User: The target has an arginine on one of its strands, with methionines and other oily side chains nearby. How does a binder fit such a site? The protein is a UbiC transcription regulator-associated domain-containing protein from Rhodovulum sulfidophilum, and the design is a 94-residue minibinder.

Target: MLREIAPPPGPVAARLHLSGGETMLHVQSLHLADGAPHMFEDRWIVVDTVPAITGADLTRLSPNEWLVRESPYTHGTMEFQAVAAGAAAGPLACAPTDPVLSILRITWMHEAAITHVQEYFTPAFRMGLEL

Starting binder: GRLSPEQQMLIRMAELLLRKVEESADSDDESVAEFLELLSERLKEAEERLREIEESEDGDGDDEGEEEIEEVMRQVAMVFMNLLDLYMRHFPSR

Predicted starting complex, target first:
Amino acid sequence: MLREIAPPPGPVAARLHLSGGETMLHVQSLHLADGAPHMFEDRWIVVDTVPAITGADLTRLSPNEWLVRESPYTHGTMEFQAVAAGAAAGPLACAPTDPVLSILRITWMHEAAITHVQEYFTPAFRMGLEL
Amino acid sequence: GRLSPEQQMLIRMAELLLRKVEESADSDDESVAEFLELLSERLKEAEERLREIEESEDGDGDDEGEEEIEEVMRQVAMVFMNLLDLYMRHFPSR
């Protein structure tokens, strides 16, 4: 798991409507299924909105679980997209040009951004629900 | 009902996903079980609130009722999003 304080990429800052100078926590995680890569998570958390996150043990609770428990939110967005694996290819053990399902999730407390997470699943991933 | 077909489908999807995750979460991890319980309670609260809104109808499809329905539906969407994340992280080969 990568965990660092860093400035966000421009696209992340734009999507979160950040004005600049915000302190951001960058967390990257690789999730395994049966010992093989399953999903790569690239998450940015706005520390100014969620200052308690700096003291959180994110090895015991996933960042998402911690945030849902500890950070009130009012709304969010979830976008599903097929993308090239790109930089996620290394962690996922696939080719950068492989198409993968990617999910972008953003959550807010009113106008204050909480988090921006991009998830990348392996090329073989599928999920179905019976309706 | 006052709910659009899309809103009704989201509620049903959240309910089905909750059931699927509950079937898969055979108490292997206390943290997962506690998180699942939290999400279940939030869905139940949202459904109860929607029922209350429908039962308290003022006889017009007023803007206040529609705005409250949208707010509650955002809560359902958040529960669905978190259930999906929980499932995809922990039960991918089901």

Model: Every structure and binding outcome here comes from a prediction model, not an assay. The binder lays its third helix across that arginine, the target's Arg105, while its first two helices meet the edges of the site. Each mutant is compared with the baseline, the best design so far.

User: Real talk, is Arg74Asn bad news for binding?

Model: No, predicted binding rises, and this becomes the baseline. In the third helix, arginine only grazes the target's Thr74 and His75, whereas asparagine rests against His75. Binder Gln75 also gains a hydrogen bond to the target's Tyr73 backbone, so the shorter residue may let the helix settle.

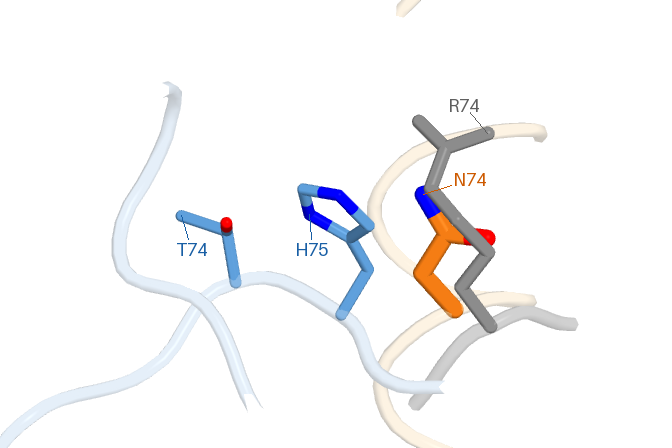
Arg74Asn beside target Thr74 and His75, with the old side chain gray, the new one orange and target residues blue. Here and below, any dashes link polar atoms that lie close in one sampled model; only those that persist from model to model count as bonds in the text.

User: Does Arg42Val make this a better binder?

Model: No, a far worse one in the prediction. From the second helix, arginine hydrogen-bonds to the target's Tyr73 and Val68 backbone. Valine holds no contact, probably for lack of reach, and the newly gained contacts with target His75 and Tyr73 go too.

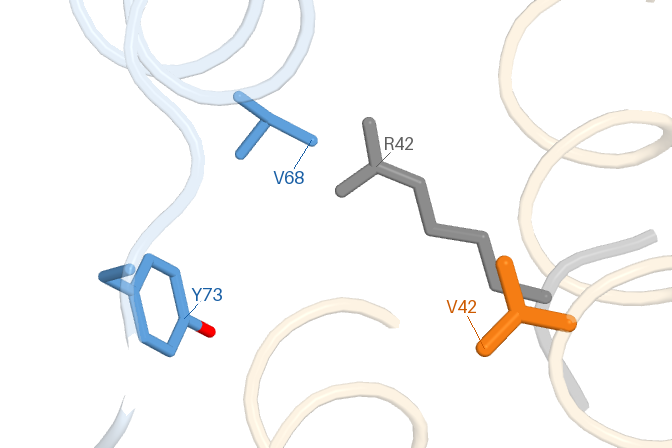
Arg42Val with target Val68 and Tyr73.

User: How should a mutant with Phe35Tyr, Leu38Met and Asp85Pro rank against the baseline?

Model: Far below it, with no reliable predicted placement on the target. In the baseline, Phe35 lies against target Glu65 and Val68, Leu38 against Arg69, and Asp85 pairs with Arg105. Proline could disrupt the third helix, but no swap is tested alone.

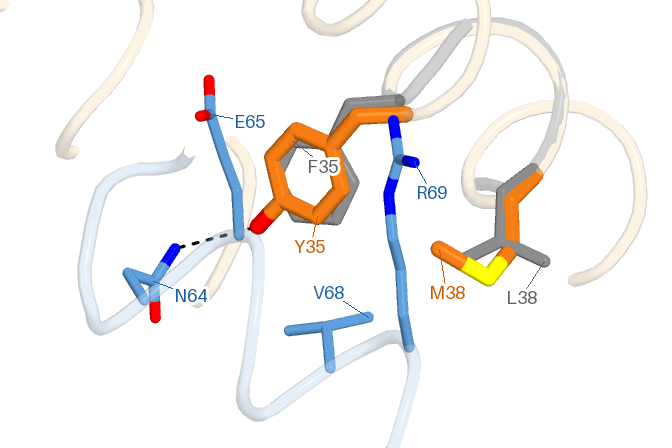
Phe35Tyr and Leu38Met with target Asn64, Glu65, Val68 and Arg69.

User: Which way does binding move with Arg94Ser?

Model: Neither way appreciably, by the prediction, so the baseline stays. Neither residue keeps a hold on the target from this position at the binder's tail.

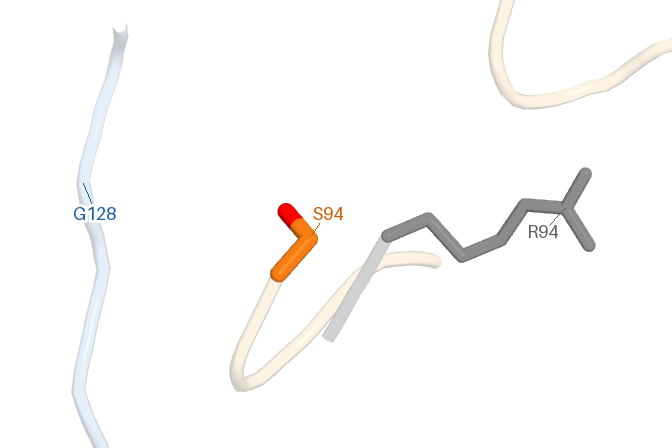
Arg94Ser with target Gly128.

User: With Ser31Asn, Met78Asn, Met81Ser and Arg89Lys, is the complex more or less stable?

Model: Much less stable, as modelled. Binder Asn78 keeps target Tyr73 but gives up methionine's packing on His75 and Thr107. Ser81 only brushes the target's Met78 and Arg105, Lys89 loses the salt bridge to target Glu119, and Asn31 hardly engages. Thinner packing along the third helix is a plausible cause.

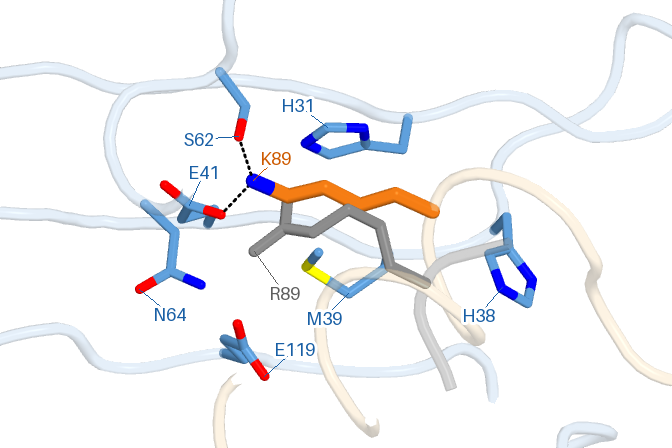
Arg89Lys with target His31, Met39, Glu41 and Glu119.

User: Imagine the baseline with Leu17Met, Ser31Arg, Met81Gln and Asp85Val. How does affinity compare?

Model: Predicted affinity is higher, and all four carry forward. Gln81 keeps methionine's packing and adds a hydrogen bond to target Arg105. Val85 gives up the salt bridge to that arginine but still lies against it, and no longer puts a negative charge near target Glu119. Met17 reaches target Leu129 more fully, and Arg31 bonds to the target's Arg60 backbone. The credit belongs to the set.

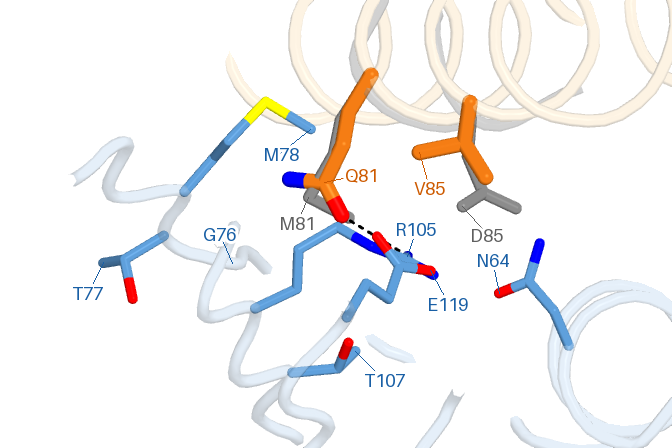
Met81Gln and Asp85Val with target Met78, Arg105 and Glu119.

User: Real talk, is Arg31Tyr bad news?

Model: Yes, predicted binding suffers. This loop residue trades contacts with target Arg60 and Leu61 for Ser62 and Glu65. Tyrosine still makes a hydrogen bond, so the contacts don't clearly explain the drop.

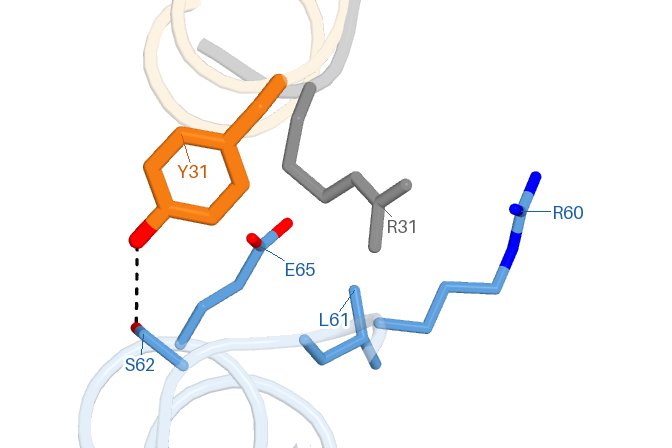
Arg31Tyr with target Arg60, Leu61, Ser62 and Glu65.

User: Does Arg89Val make it a better binder?

Model: Yes, by the prediction, and the swap is kept. Late in the third helix, arginine hydrogen-bonds to target His31 and Ser62. Valine instead packs against His31 and Phe121, and its backbone bonds to target His38. A compact nonpolar residue seems to suit these rings better than a long charged one.

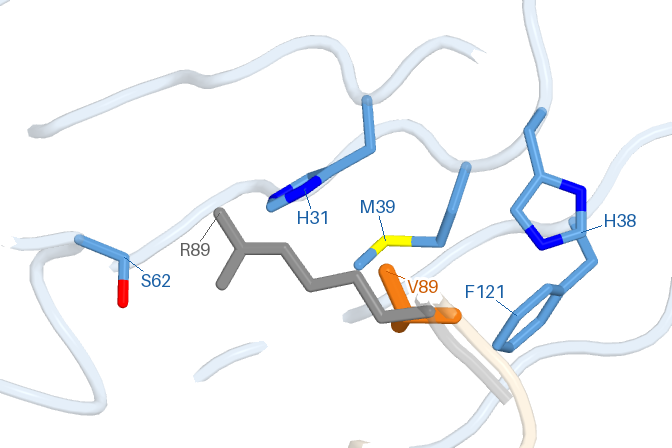
Arg89Val with target His31, His38, Ser62 and Phe121.

User: Where does a mutant with Leu50Ala, Gly65Ala and Arg94Ser rank?

Model: Below the baseline in predicted binding. None of these positions steadily touches the target, before or after. Binder Gln75 loses its bond to target Tyr73, but other bonds appear, leaving the cause unclear.

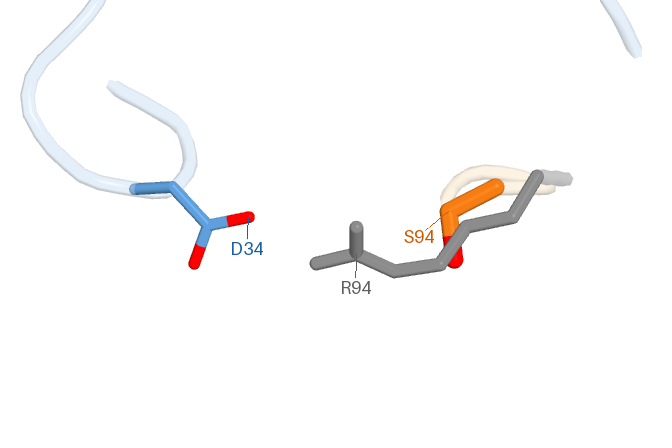
Arg94Ser with target Asp34.

User: In which direction do Leu16Phe, Glu34Asp and Glu54Val move binding?

Model: Upward, as computed, giving a new baseline. In the first helix, Phe16 covers target Leu129 and Leu131, which leucine was no longer reaching. Binder Asp34 keeps the backbone bond to target Arg69 without crowding the like-charged Glu65. Position 54 stays out of contact, and binder Tyr87 gains a bond to the target's Gly128 backbone. Better packing and less repulsion may both contribute.

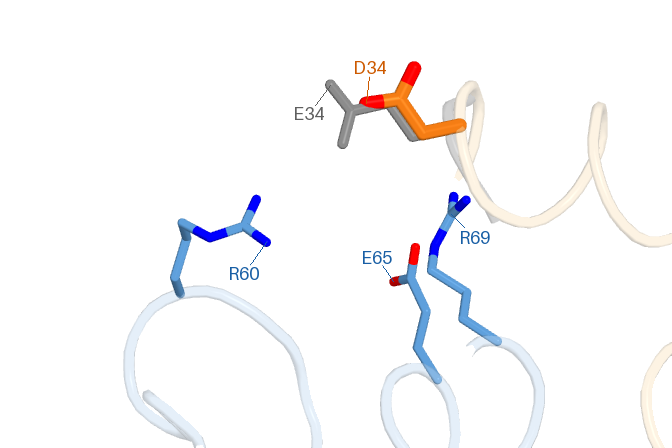
Glu34Asp with target Arg60, Glu65 and Arg69.

User: Do Lys20Met, Leu38Arg and Leu84Phe leave the complex more or less stable?

Model: Far less stable, in the model. Met20 touches target Leu129 as lysine does, but Arg38 sets a positive charge beside target Arg69. Phe84 adds contact with target Phe80, while binder Met88 loses it. Repulsion and crowding are both candidates.

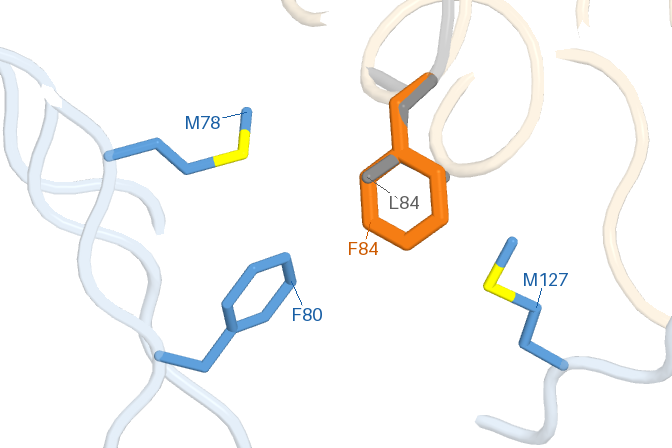
Leu84Phe with target Met78, Phe80 and Met127.

User: Suppose the only difference is Phe35Glu. How does affinity compare?

Model: Expected affinity is lower. The ring in the second helix lies on target Glu65 and Val68, while glutamate offers just a hydrogen bond to target Asn64, and binder Asn82 loses its own bond there. That apparently cannot replace the packing.

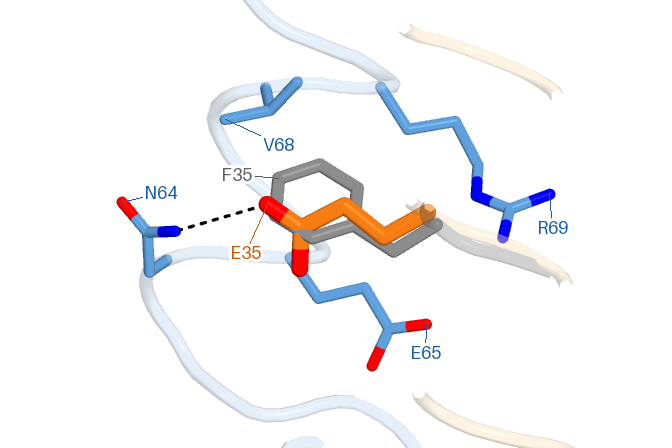
Phe35Glu with target Asn64, Glu65, Val68 and Arg69.

User: Real talk, are Asp34Ala, Leu38Phe, Gln81Asn and Val85Ile bad news?

Model: Yes, predicted binding falls sharply. Phe38 and Ile85 keep their positions' packing, but Ala34 loses the bond to target Arg69, and the shorter Asn81 misses target Arg105. Binder Arg42 also loses its hydrogen bonds, so the damage may be spread out.

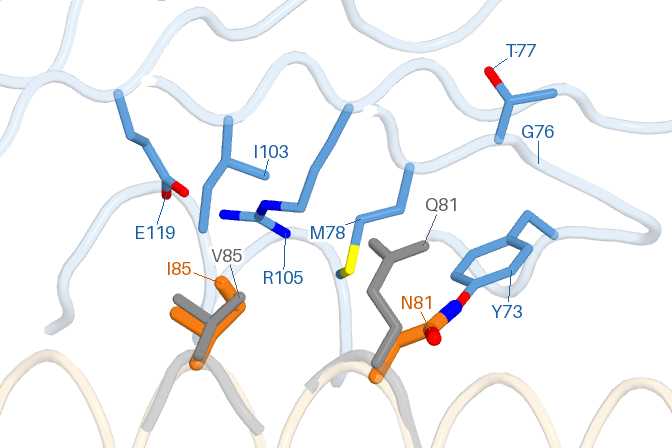
Gln81Asn and Val85Ile with target Met78, Arg105 and Glu119.

User: Does Arg42Lys make the binder any better?

Model: No, it is predicted to be about the same, and arginine stays. Lysine drops the hydrogen bonds to target Val68 and Tyr73 but packs on Val68. Given the result with valine, length or positive charge seems to matter more than those bonds.

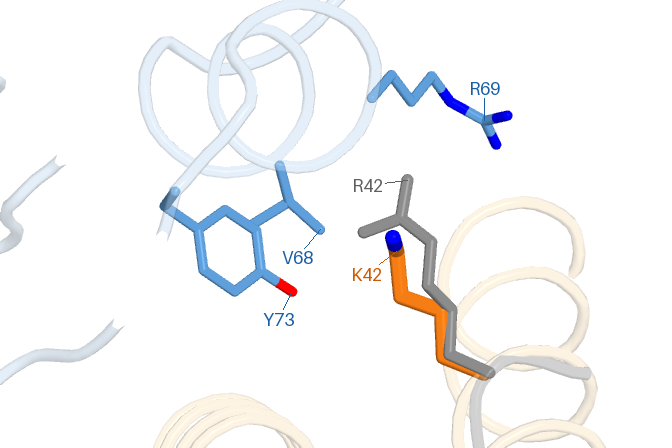
Arg42Lys with target Val68, Arg69 and Tyr73.

User: How does a mutant with Phe16Val, Val85His and Arg94Lys rank?

Model: Below the baseline, by the prediction. Val16 loses target Leu129 and Leu131, and His85 exchanges packing on target Arg105 for a bond to Glu119. In this baseline Arg94 engages the target's Asp34 and Arg126, and lysine holds neither. Any of these losses could matter.

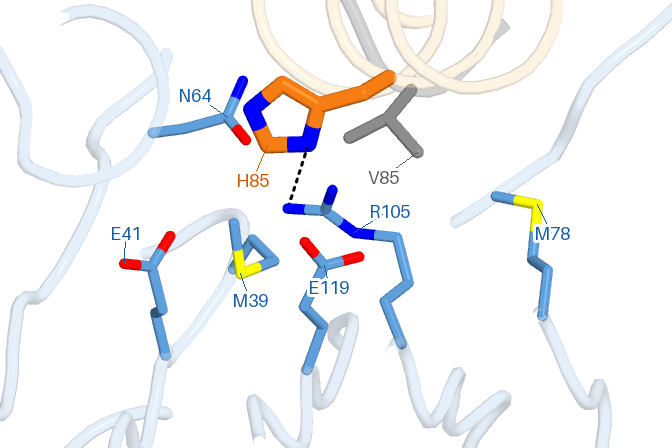
Val85His with target Arg105 and Glu119.

User: Which way does binding go with Phe35Asn, Gln75Met and Gln81Thr?

Model: Steeply downward, as modelled. Asn35 loses the ring's packing on target Val68, Met75 lets go of target Tyr73, and Thr81 keeps the target's Met78 but not Arg105. Several anchors weaken together, so none can be singled out.

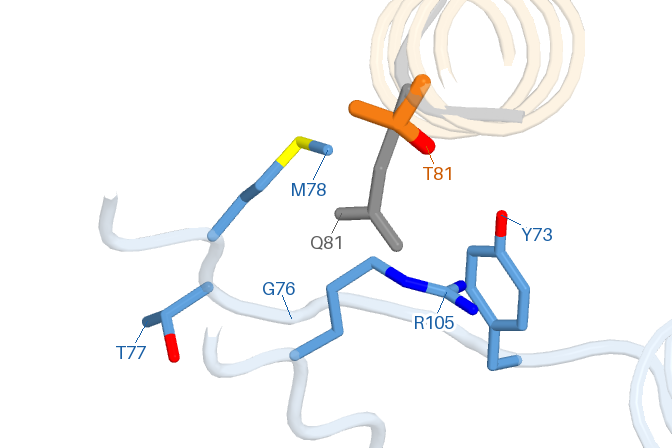
Gln81Thr with target Met78 and Arg105.

User: With Tyr87Leu, is the complex more or less stable?

Model: Less stable, in the prediction. From the third helix, tyrosine spans target Met127 and Leu129 and bonds to the Gly128 backbone. Leucine keeps only Met127. Binder residues 16, 17 and 20 also lose Leu129, suggesting the ring helps hold that target loop against the first helix.

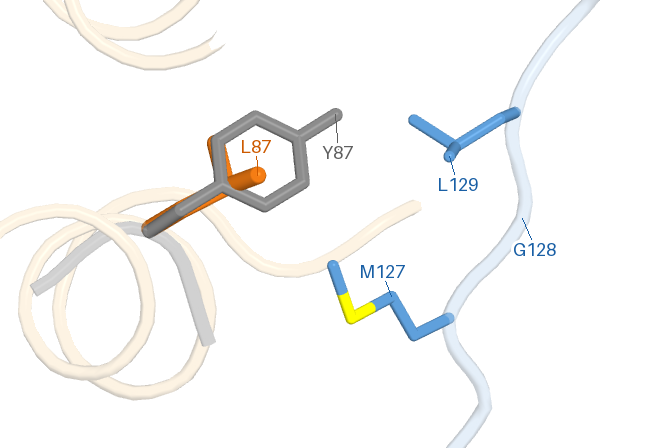
Tyr87Leu with target Met127, Gly128 and Leu129.

User: Imagine Lys20Arg, Phe35Tyr, Leu38Glu and Tyr87Phe together. How does affinity compare?

Model: Computed affinity is lower, although Tyr35 adds a bond to target Asn64 and Glu38 a salt bridge to target Arg69. Arg20 still touches target Leu129. Phe87 lacks the hydroxyl and loses the bond to target Gly128, and binder Phe16 slips off Leu129, which may outweigh the gains.

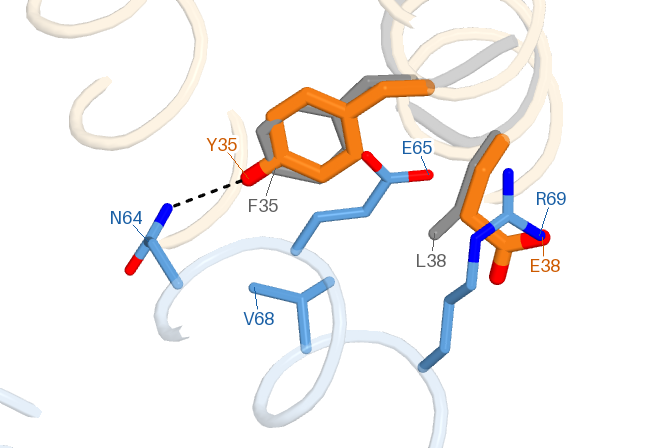
Phe35Tyr and Leu38Glu with target Asn64, Glu65, Val68 and Arg69.

User: Real talk, are Phe16Leu, Met17Leu, Gln81Val and Arg94Ala bad news?

Model: Yes, predicted binding suffers badly. Both leucines fall out of contact with the target's Leu129 region, Val81 misses target Arg105, and Ala94 releases the target's Asp34 and Arg126. The losses probably add up.

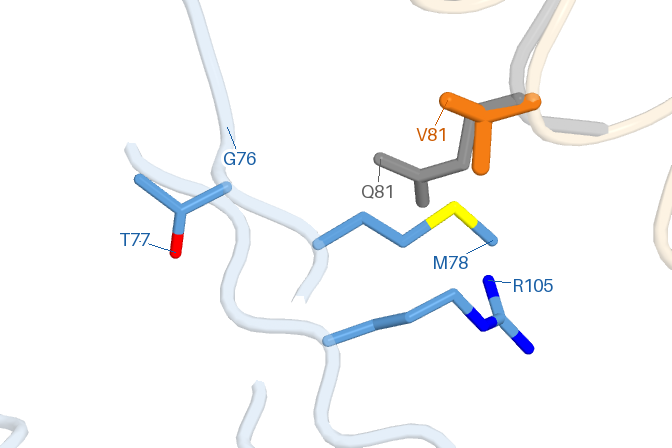
Gln81Val with target Met78 and Arg105.

User: Which design comes out best?

Model: The one carrying Leu16Phe, Leu17Met, Ser31Arg, Glu34Asp, Glu54Val, Arg74Asn, Met81Gln, Asp85Val and Arg89Val. Its predicted binding is far better than the start's, and its interface is modelled with confidence.

Final binder: GRLSPEQQMLIRMAEFMLRKVEESADSDDERVADFLELLSERLKEAEERLREIVESEDGDGDDEGEEEIEEVMNQVAMVFQNLLVLYMVHFPSR

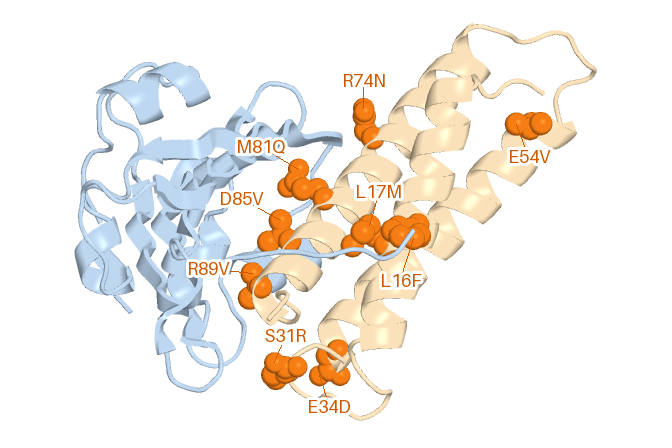
The final complex, with the target pale blue, the binder pale orange and side chains that differ from the start as orange spheres.

User: So what does this target want from a binder?

Model: The predictions favor a largely nonpolar third helix. Binder Met78 lies by target Tyr73 and His75, with a short Asn74 alongside, while Leu84 and Met88 fill the patch around the target's Met78, Phe80, Phe121 and Met127. Valine is preferred to arginine at 89. Target Arg105 appears well served by glutamine at 81 and valine at 85, without a salt bridge, though that evidence comes from combined swaps.

At the edges, they favor Tyr87, supported by Phe16 and Met17, against the target's Leu129 loop. The second helix does best with phenylalanine at 35 and a long, positive side chain at 42, both facing target Val68, and the loop before it prefers arginine to tyrosine at 31.

They argue against removing the rings at 35 and 87 or putting valine at 42. Less certainly, they disfavor short residues at 81, proline in the third helix and positive charge at 38, beside target Arg69.